Side-chain preferences of a nanobody against a NIPSNAP domain-containing protein

The surface covered by the nanobody consisted mostly of loops, bordered by a helical region and a little strand, and it mixed charged side chains with hydrophobic ones. It belonged to a NIPSNAP domain-containing protein from Actinomycetes. All structures, and all judgments of whether a swap strengthened, weakened or maintained binding, were computed rather than measured.

The target sequence was: MVAASFGTMTFSETSPEPFSEFETVVELRRYTLHPGRRDELIELFEREFVEPQEAAGAHLFGLFRSRASPDEFVWLRGFRSMAERKAALEEFYFGPVWKEHRSAANETMIDSDNVLLLRPLRRGLASPPPGAGLHVTISPGAPPPDSVFAAFETEPSANTFPQLPVRTDGPFSVWFSRVASPGSFELVPTSRSLIR

The starting nanobody sequence was: QLQLVESGGGLVQPGGSLRLSCEASGFIVRSSVMAWYRQAPGKQRELVAFIQGFGRSNYADSVKGRFTISRDNAKNTVYLQMNSLRPEDTAIYYCAKLLYDASGEPTVYWGKGTPVTVSS

The predicted pose of the binder on its target:
């Protein structure tokens, strides 16, 4: 089918979407850093770990400080499937960038195992609406409110990369919103976060 | 500073019970991978049990059904309940915190150990 003429309409690139409609697996990762060392990790992460992970097949669409927990770094990593998750994680974590920088990263961390393995509840997740405030809610079993811009639930598949543990409690619903929900916490995007 | 302080070891008869405690400071037990290891004389240190942050417990085959790892998040403490003790359970028991980084063996932060002797 031949594309229709658009007359005065210009073709523009769509704004990058924080969530791809092709990603079926998402990790919500919450790292606890030693006091005063969160920004050290974020600087290292943004300098060294974003491009190699994306080259390996991960999509890093959210990087945040927790406002309420000053030693917590929160981030989102997505994949097209569980199989592609395994392959991407192997490529990055067994690769040269991680080997070079893992000692520096680990020195900043107390814990990196607070990880929810999730799947999207809604295909084609949109960019956050305009406005201030960004909140995440993690809820046992309750469905997300209608007004949220991104929603997920626990991915029930077995963890195919057991070298990095994921949480086995749950199941959970997880959602992102401009307005706080009961039990939510506020996220502050880092300079390279796609979700703002 | 991360610290792990074990207690509760001692001398016990076969068939008896002991409860080991590990009080942690400098980090939150609830969100951590915590483990108990043991080292018998002349043997390598071996994993006994672990509990994932926000997660489930796992046990070595030699202790399944007899030992239980648990935690009290309000006290920031991990326990090892040891029932039906046998002479082969004699060892120094170590509390540990594990930090995984995917590329190899986890980094392990060790406690000082608490000795357990099972002897008639």
């Amino acid at each position: 089918m031949v594309a229709a003429s658009f007359g005065t309409m210009t073709f523009s690139e769509t704004s990058p979407e924080p969530f791809s409609e092709f990603e079926t697996v998402v990790e919500l990762r919450r790292y606890t850093l030693h006091p005063g060392r969160r920004d050290e990790l974020i600087e290292l992460f943004e300098r060294e770990f974003v491009e190699p992970q994306e080259a390996a097949g991960a999509h890093l669409f959210g990087l945040f400080r927790s406002r309420a927990s000053p030693d917590e770094f929160v981030w989102l990593r997505g994949f097209r499937s569980m199989a592609e998750r395994k392959a991407a994680l192997e490529e990055f974590y067994f690769g040269p960038v991680w080997k070079e920088h893992r000692s520096a990263a680990n020195e900043t961390m107390i814990d990196s195992d607070n990880v929810l393995l999730l799947r999207p509840l809604r295909r084609g997740l949109a960019s956050p609406p305009p406005g201030a405030g960004l909140h995440v809610t993690i809820s046992p079993g309750a469905p997300p409110p209608d007004s949220v811009f991104a929603a997920f639930e626990t991915e029930p598949s077995a963890n195919t990369f057991p070298q990095l543990p994921v949480r086995t409690d749950g199941p959970f619903s997880v959602w992102f919103s401009r307005v706080a929900s009961p039990g939510s916490f506020e996220l502050v995007p880092t300079s390279r976060s796609l979700i703002r | 500073q991360l610290q792990l302080v074990e207690s509760g070891g001692g001398l016990v008869q076969p068939g008896g019970s002991l409860r080991l405690s590990c009080e942690a400071s400098g980090f939150i037990v609830r969100s951590s991978v915590m483990a108990w290891y043991r080292q018998a004389p002349g043997k390598q240190r071996e994993l006994v049990a672990f509990i994932q942050g926000f997660g489930r417990s796992n046990y070595a085959d030699s202790v399944k059904g007899r030992f239980t790892i648990s935690r009290d998040n309000a006290k920031n403490t991990v326990y090892l309940q040891m029932n039906s003790l046998r002479p082969e359970d004699t060892a120094i028991y170590y509390c540990a915190k594990l930090l995984y980084d995917a590329s190899g063996e986890p980094t392990v932060y060790w406690g000082k150990g608490t000795p357990v002797t099972v002897s008639s």

Each design made one swap in the running best, initially the starting nanobody, and was compared with it. Leu98→Gln, in CDR3, left predicted affinity about the same. The leucine had only grazed the target's Asp113, and the glutamine made no lasting contact. Nearby contacts shifted, with the binder's Leu99 reaching the target's Met109 and the binder's Val33 leaving the target's Asp113, but position 98 seemed to contribute little itself. The swap was not kept.

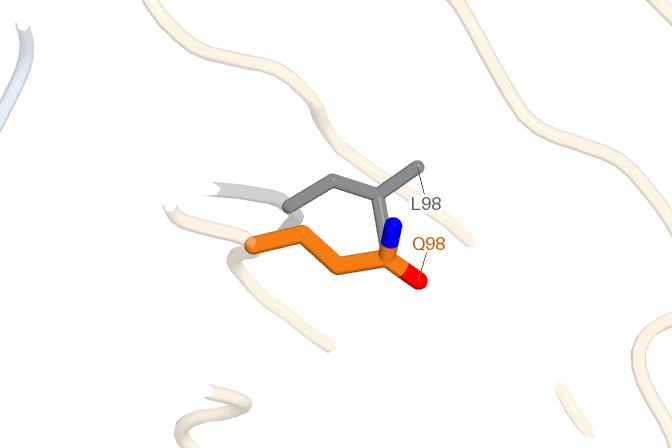
Leu98→Gln is shown with the old side chain in gray and the new in orange; target residues, blue in close-ups, are here too distant to be drawn. Each close-up shows one of several predicted models, with close polar atoms joined by dashes; a bond that most other predictions lack is treated as absent in the text.

Leu99→Gln, also in CDR3, caused a large predicted loss. The leucine had rested against the target's Asn106 and Asp111, whereas the variant could not be placed reliably on the target. Although those neighbors are polar, the site probably suited a compact hydrophobic group better than an amide that must shed water to enter.

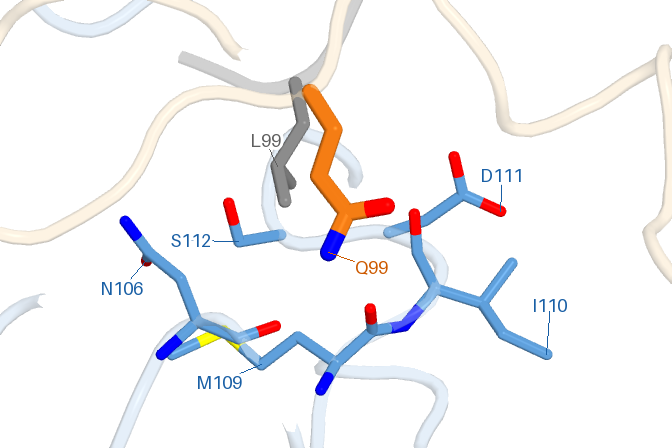
Leu99→Gln is laid onto the earlier pose beside target residues Asn106, Met109 and Asp111.

With Gln52→Val in CDR2, computed binding went down sharply. The glutamine had made only light contact with the target's Pro165, Val166 and Thr168, yet the variant had no dependable binding mode. Such marginal contacts did not explain the size of the effect.

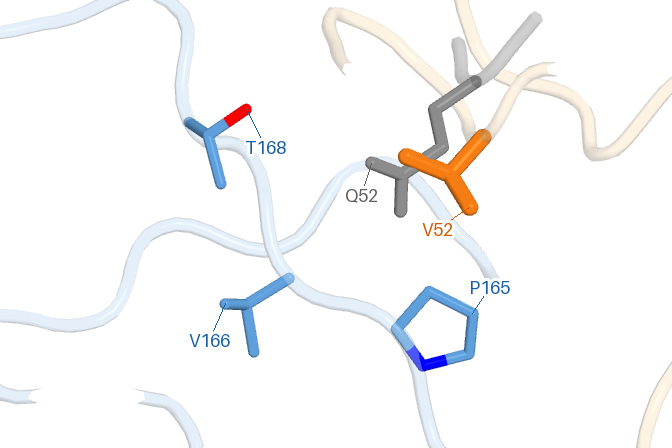
Gln52→Val appears with target residues Pro165, Val166 and Thr168.

Asp101→Val, in CDR3, made predicted affinity far lower. The aspartate had engaged the target's helical region through a salt bridge to Arg102, a hydrogen bond to Asn106, and both packing and a backbone hydrogen bond with Trp98. Valine's side chain offers neither charge nor hydrogen bonds, which likely explained why no convincing complex emerged.

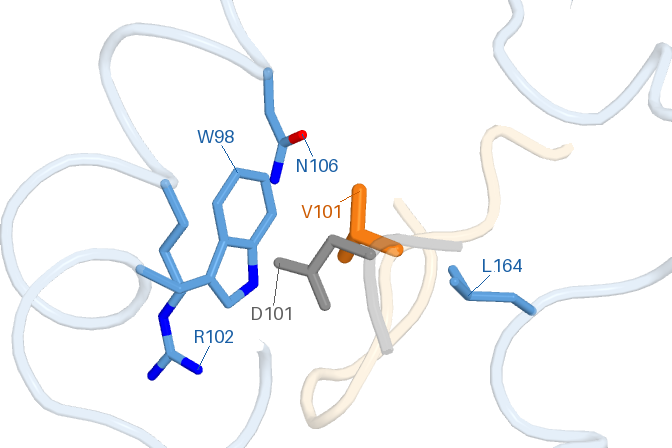
Asp101→Val is shown among target residues Trp98, Arg102, Asn106 and Leu164.

At the adjacent binder position, Ala102→Leu brought a large predicted loss. The alanine's methyl group had nestled against the target's Tyr93, Phe161 and Leu164, while the variant's placement was uncertain. Leucine is also hydrophobic, so the likely difficulty was a lack of room.

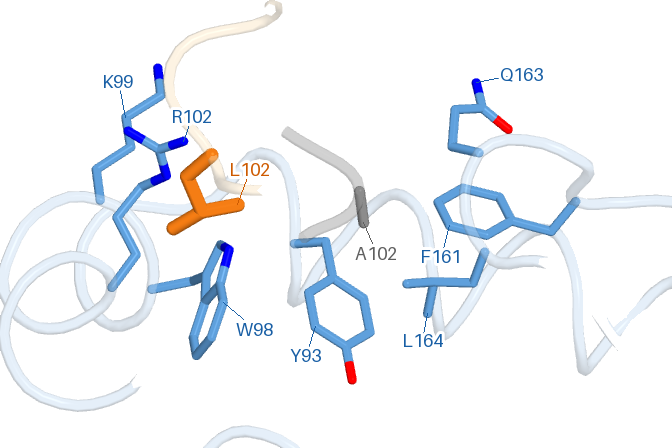
Ala102→Leu is overlaid on the earlier pose near target residues Tyr93, Trp98, Phe161 and Leu164.

Phe54→Thr, in CDR2, sent computed binding far down. The ring had lain against the target's Asn114 and Arg167, and without it the nanobody had no well-defined position. An aromatic face can pack broadly against amide and guanidinium groups, which the small threonine presumably could not do.

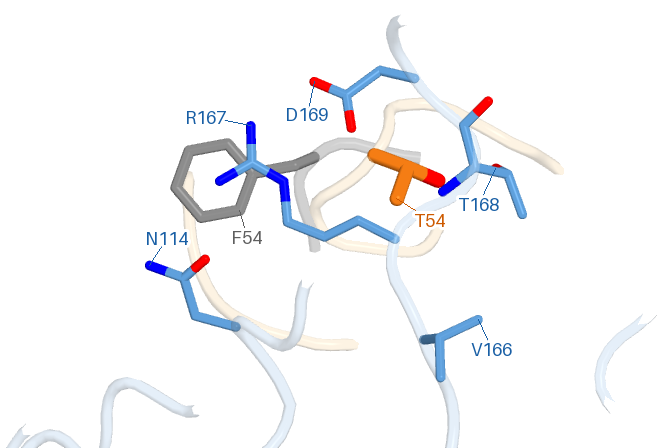
Phe54→Thr is placed on the earlier pose near target residues Asn114, Arg167 and Thr168.

Gln52→Leu produced no appreciable change in predicted affinity. The leucine packed against the target's Pro165, which the glutamine had only brushed. Meanwhile the binder's Leu99 gained contact with the target's Met109, and the binder's Tyr100 lost its backbone hydrogen bond to the target's Ser112. Since glutamine and leucine both served and valine did not, length or the absence of branching next to the backbone may have mattered more than polarity. The starting nanobody remained the running best.

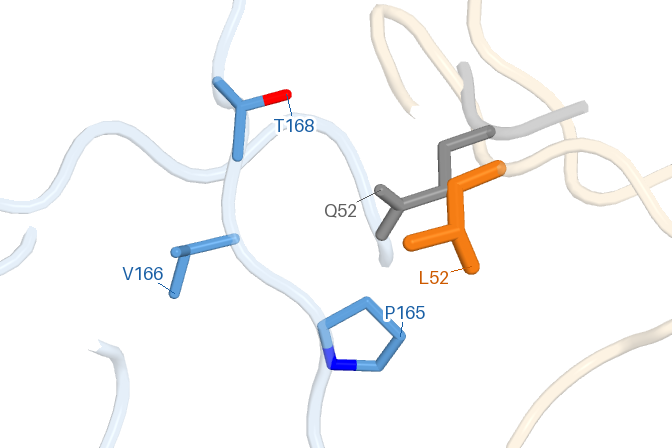
Gln52→Leu appears with target residues Pro165, Val166 and Thr168.

Val33→Thr, in CDR1, gave a predicted gain. The valine had simply leaned on the target's Asp113, whereas the threonine formed a hydrogen bond with it. The two side chains have nearly the same shape, so the benefit probably came from offering the carboxylate a hydroxyl in place of a methyl. This design became the running best.

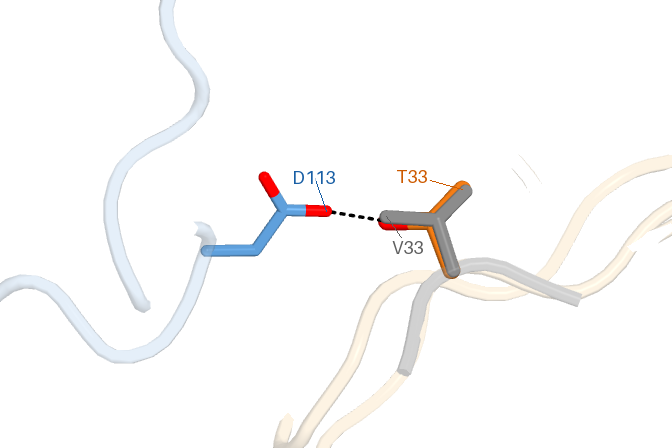
Val33→Thr is shown beside the target's Asp113.

Computed binding went up with Tyr109→Trp, in CDR3. The tyrosine had skimmed the target's Met109, and the tryptophan lightly reached both that residue and the target's His34. The larger ring may have covered more of the interface rim, though these faint contacts offered only a partial explanation. The swap was carried forward with Thr33.

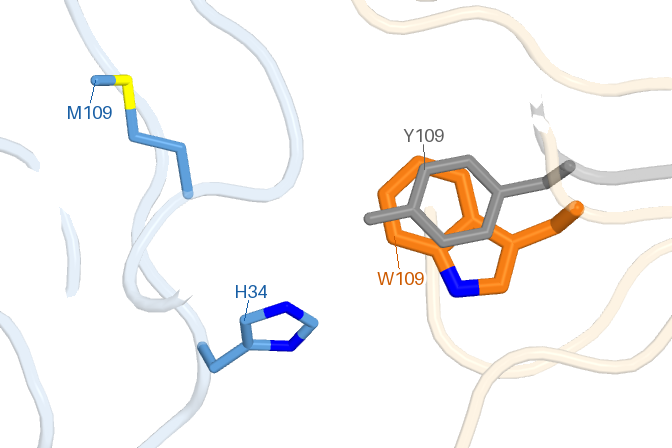
Tyr109→Trp appears with target residues His34 and Met109.

Leu99→Ser left predicted affinity far lower. In the running best, the leucine lay against the target's Asn106, Met109 and Asp111, but the serine variant yielded no trustworthy arrangement. A short, polar side chain probably could not fill that space.

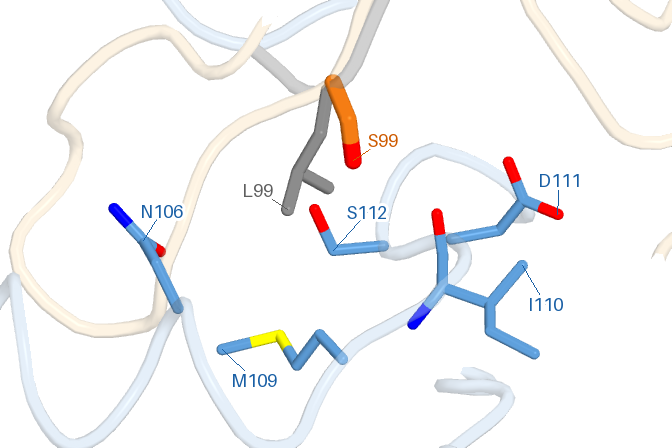
Leu99→Ser is laid onto the earlier pose beside target residues Asn106, Met109 and Asp111.

For Tyr100→Pro, in CDR3, predicted affinity was higher. The tyrosine had packed against the target's Pro165, and the proline kept that contact while adding the target's Asp113. Further along the loop, the binder's Ser103 gained a hydrogen bond to the backbone of the target's Tyr93 and contact with the neighboring Phe94. Proline restricts the backbone and may have held CDR3 in a shape suited to this surface. The swap joined Thr33 and Trp109 in the running best.

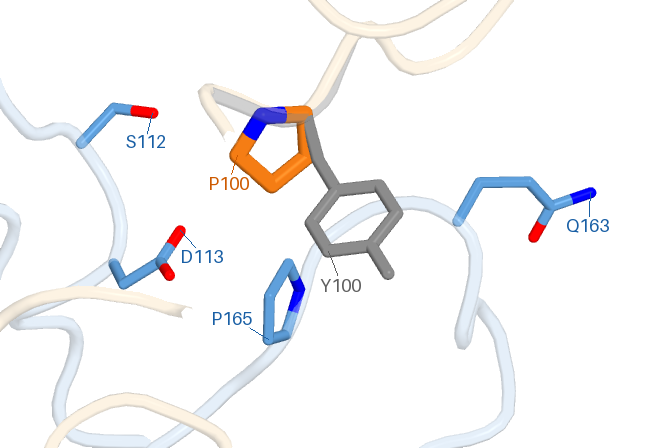
Tyr100→Pro is shown with target residues Ser112, Asp113, Gln163 and Pro165.

Lys97→Leu, at the base of CDR3, led to a large predicted loss. The lysine had formed a salt bridge with the target's Asp111 and had lain along the target's Ile110, hydrogen-bonding to its backbone. The variant's contacts could not be established, but leucine lacks the charged amino group, which was probably the decisive feature.

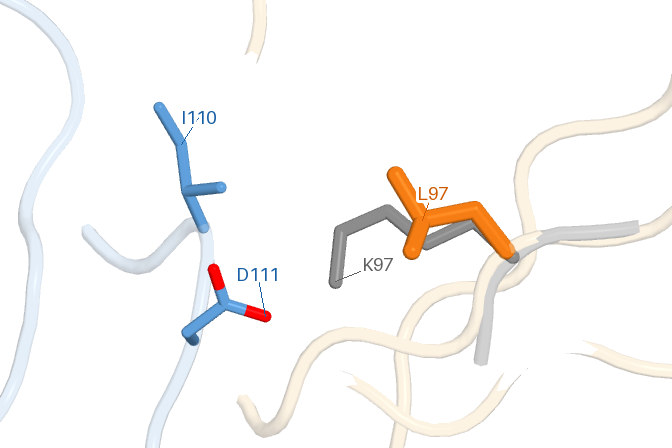
Lys97→Leu is overlaid on the earlier pose beside target residues Ile110 and Asp111.

After Leu99→Asn, computed binding fell steeply. No reliable complex replaced the one in which leucine met the target's Asn106, Met109 and Asp111. Asparagine is close to leucine in size, so this result, together with those for glutamine and serine, suggested a need for hydrophobic character as well as bulk.

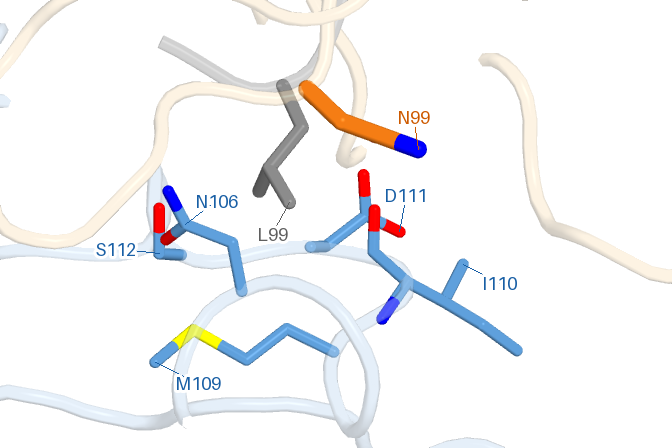
Leu99→Asn is placed on the earlier pose beside target residues Asn106, Met109 and Asp111.

Phe54→Arg resulted in much lower predicted affinity. It removed the ring that had covered the target's Asn114 and Arg167 and left the binding mode unresolved. Repulsion from Arg167 may have contributed, but neutral threonine had also fared badly, making lost aromatic packing the likelier common cause.

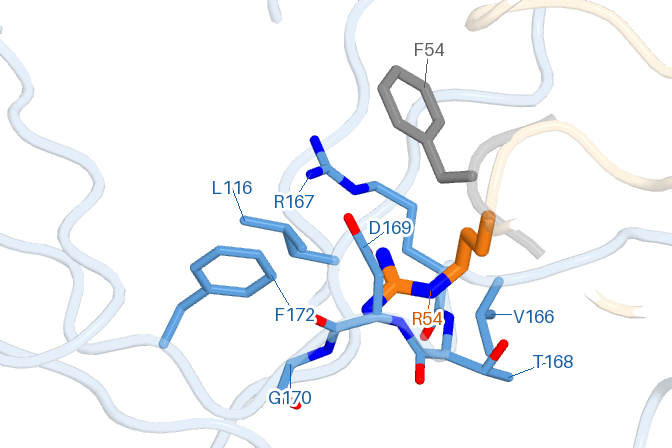
Phe54→Arg is laid onto the earlier pose near target residues Leu116, Arg167, Asp169 and Phe172.

Gly104→Ile, in CDR3, produced a large predicted loss. The glycine had scarcely met the target's Arg102, and the variant could not be positioned with confidence, so contacts explained little. The loop may have needed glycine's backbone freedom or its small size.

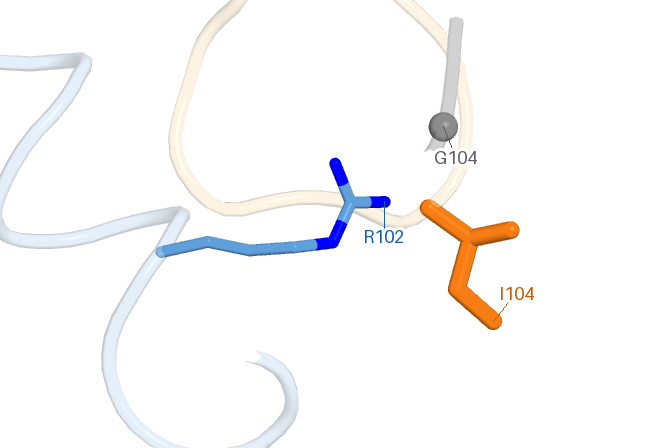
Gly104→Ile is overlaid on the earlier pose beside the target's Arg102.

The best design overall was Val33→Thr + Tyr100→Pro + Tyr109→Trp, with a confidently modelled interface and far higher predicted affinity than the starting nanobody.

Its sequence was: QLQLVESGGGLVQPGGSLRLSCEASGFIVRSSTMAWYRQAPGKQRELVAFIQGFGRSNYADSVKGRFTISRDNAKNTVYLQMNSLRPEDTAIYYCAKLLPDASGEPTVWWGKGTPVTVSS

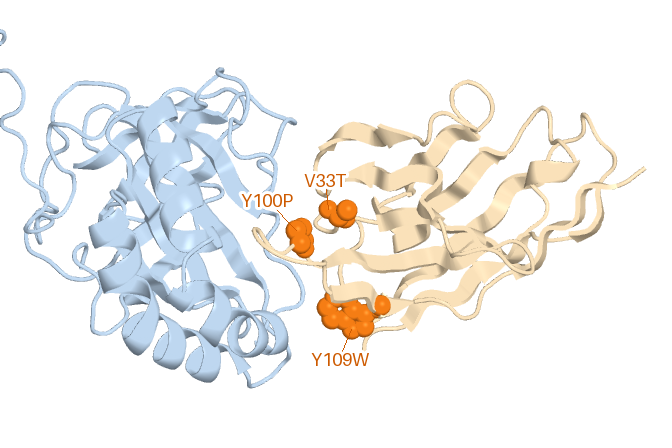
The whole final complex is shown with the target in pale blue, the binder in pale orange, and the swapped side chains Thr33, Pro100 and Trp109 as orange spheres.

Taken together, the predictions favored a binder that gave the target's charged residues complementary partners: Lys97 for the target's Asp111, Asp101 for its Arg102, and the hydroxyl of Thr33 for its Asp113. For packing, they favored an aromatic ring at binder position 54, a hydrophobic leucine at 99 and a small alanine at 102. Elsewhere in CDR3 they preferred proline at 100, glycine at 104 and tryptophan at 109, while binder positions 52 and 98 accepted either glutamine or leucine. They disfavored polar replacements at 54 and 99, hydrophobic replacements for the charges at 97 and 101, added bulk at 102 and 104, and valine at 52.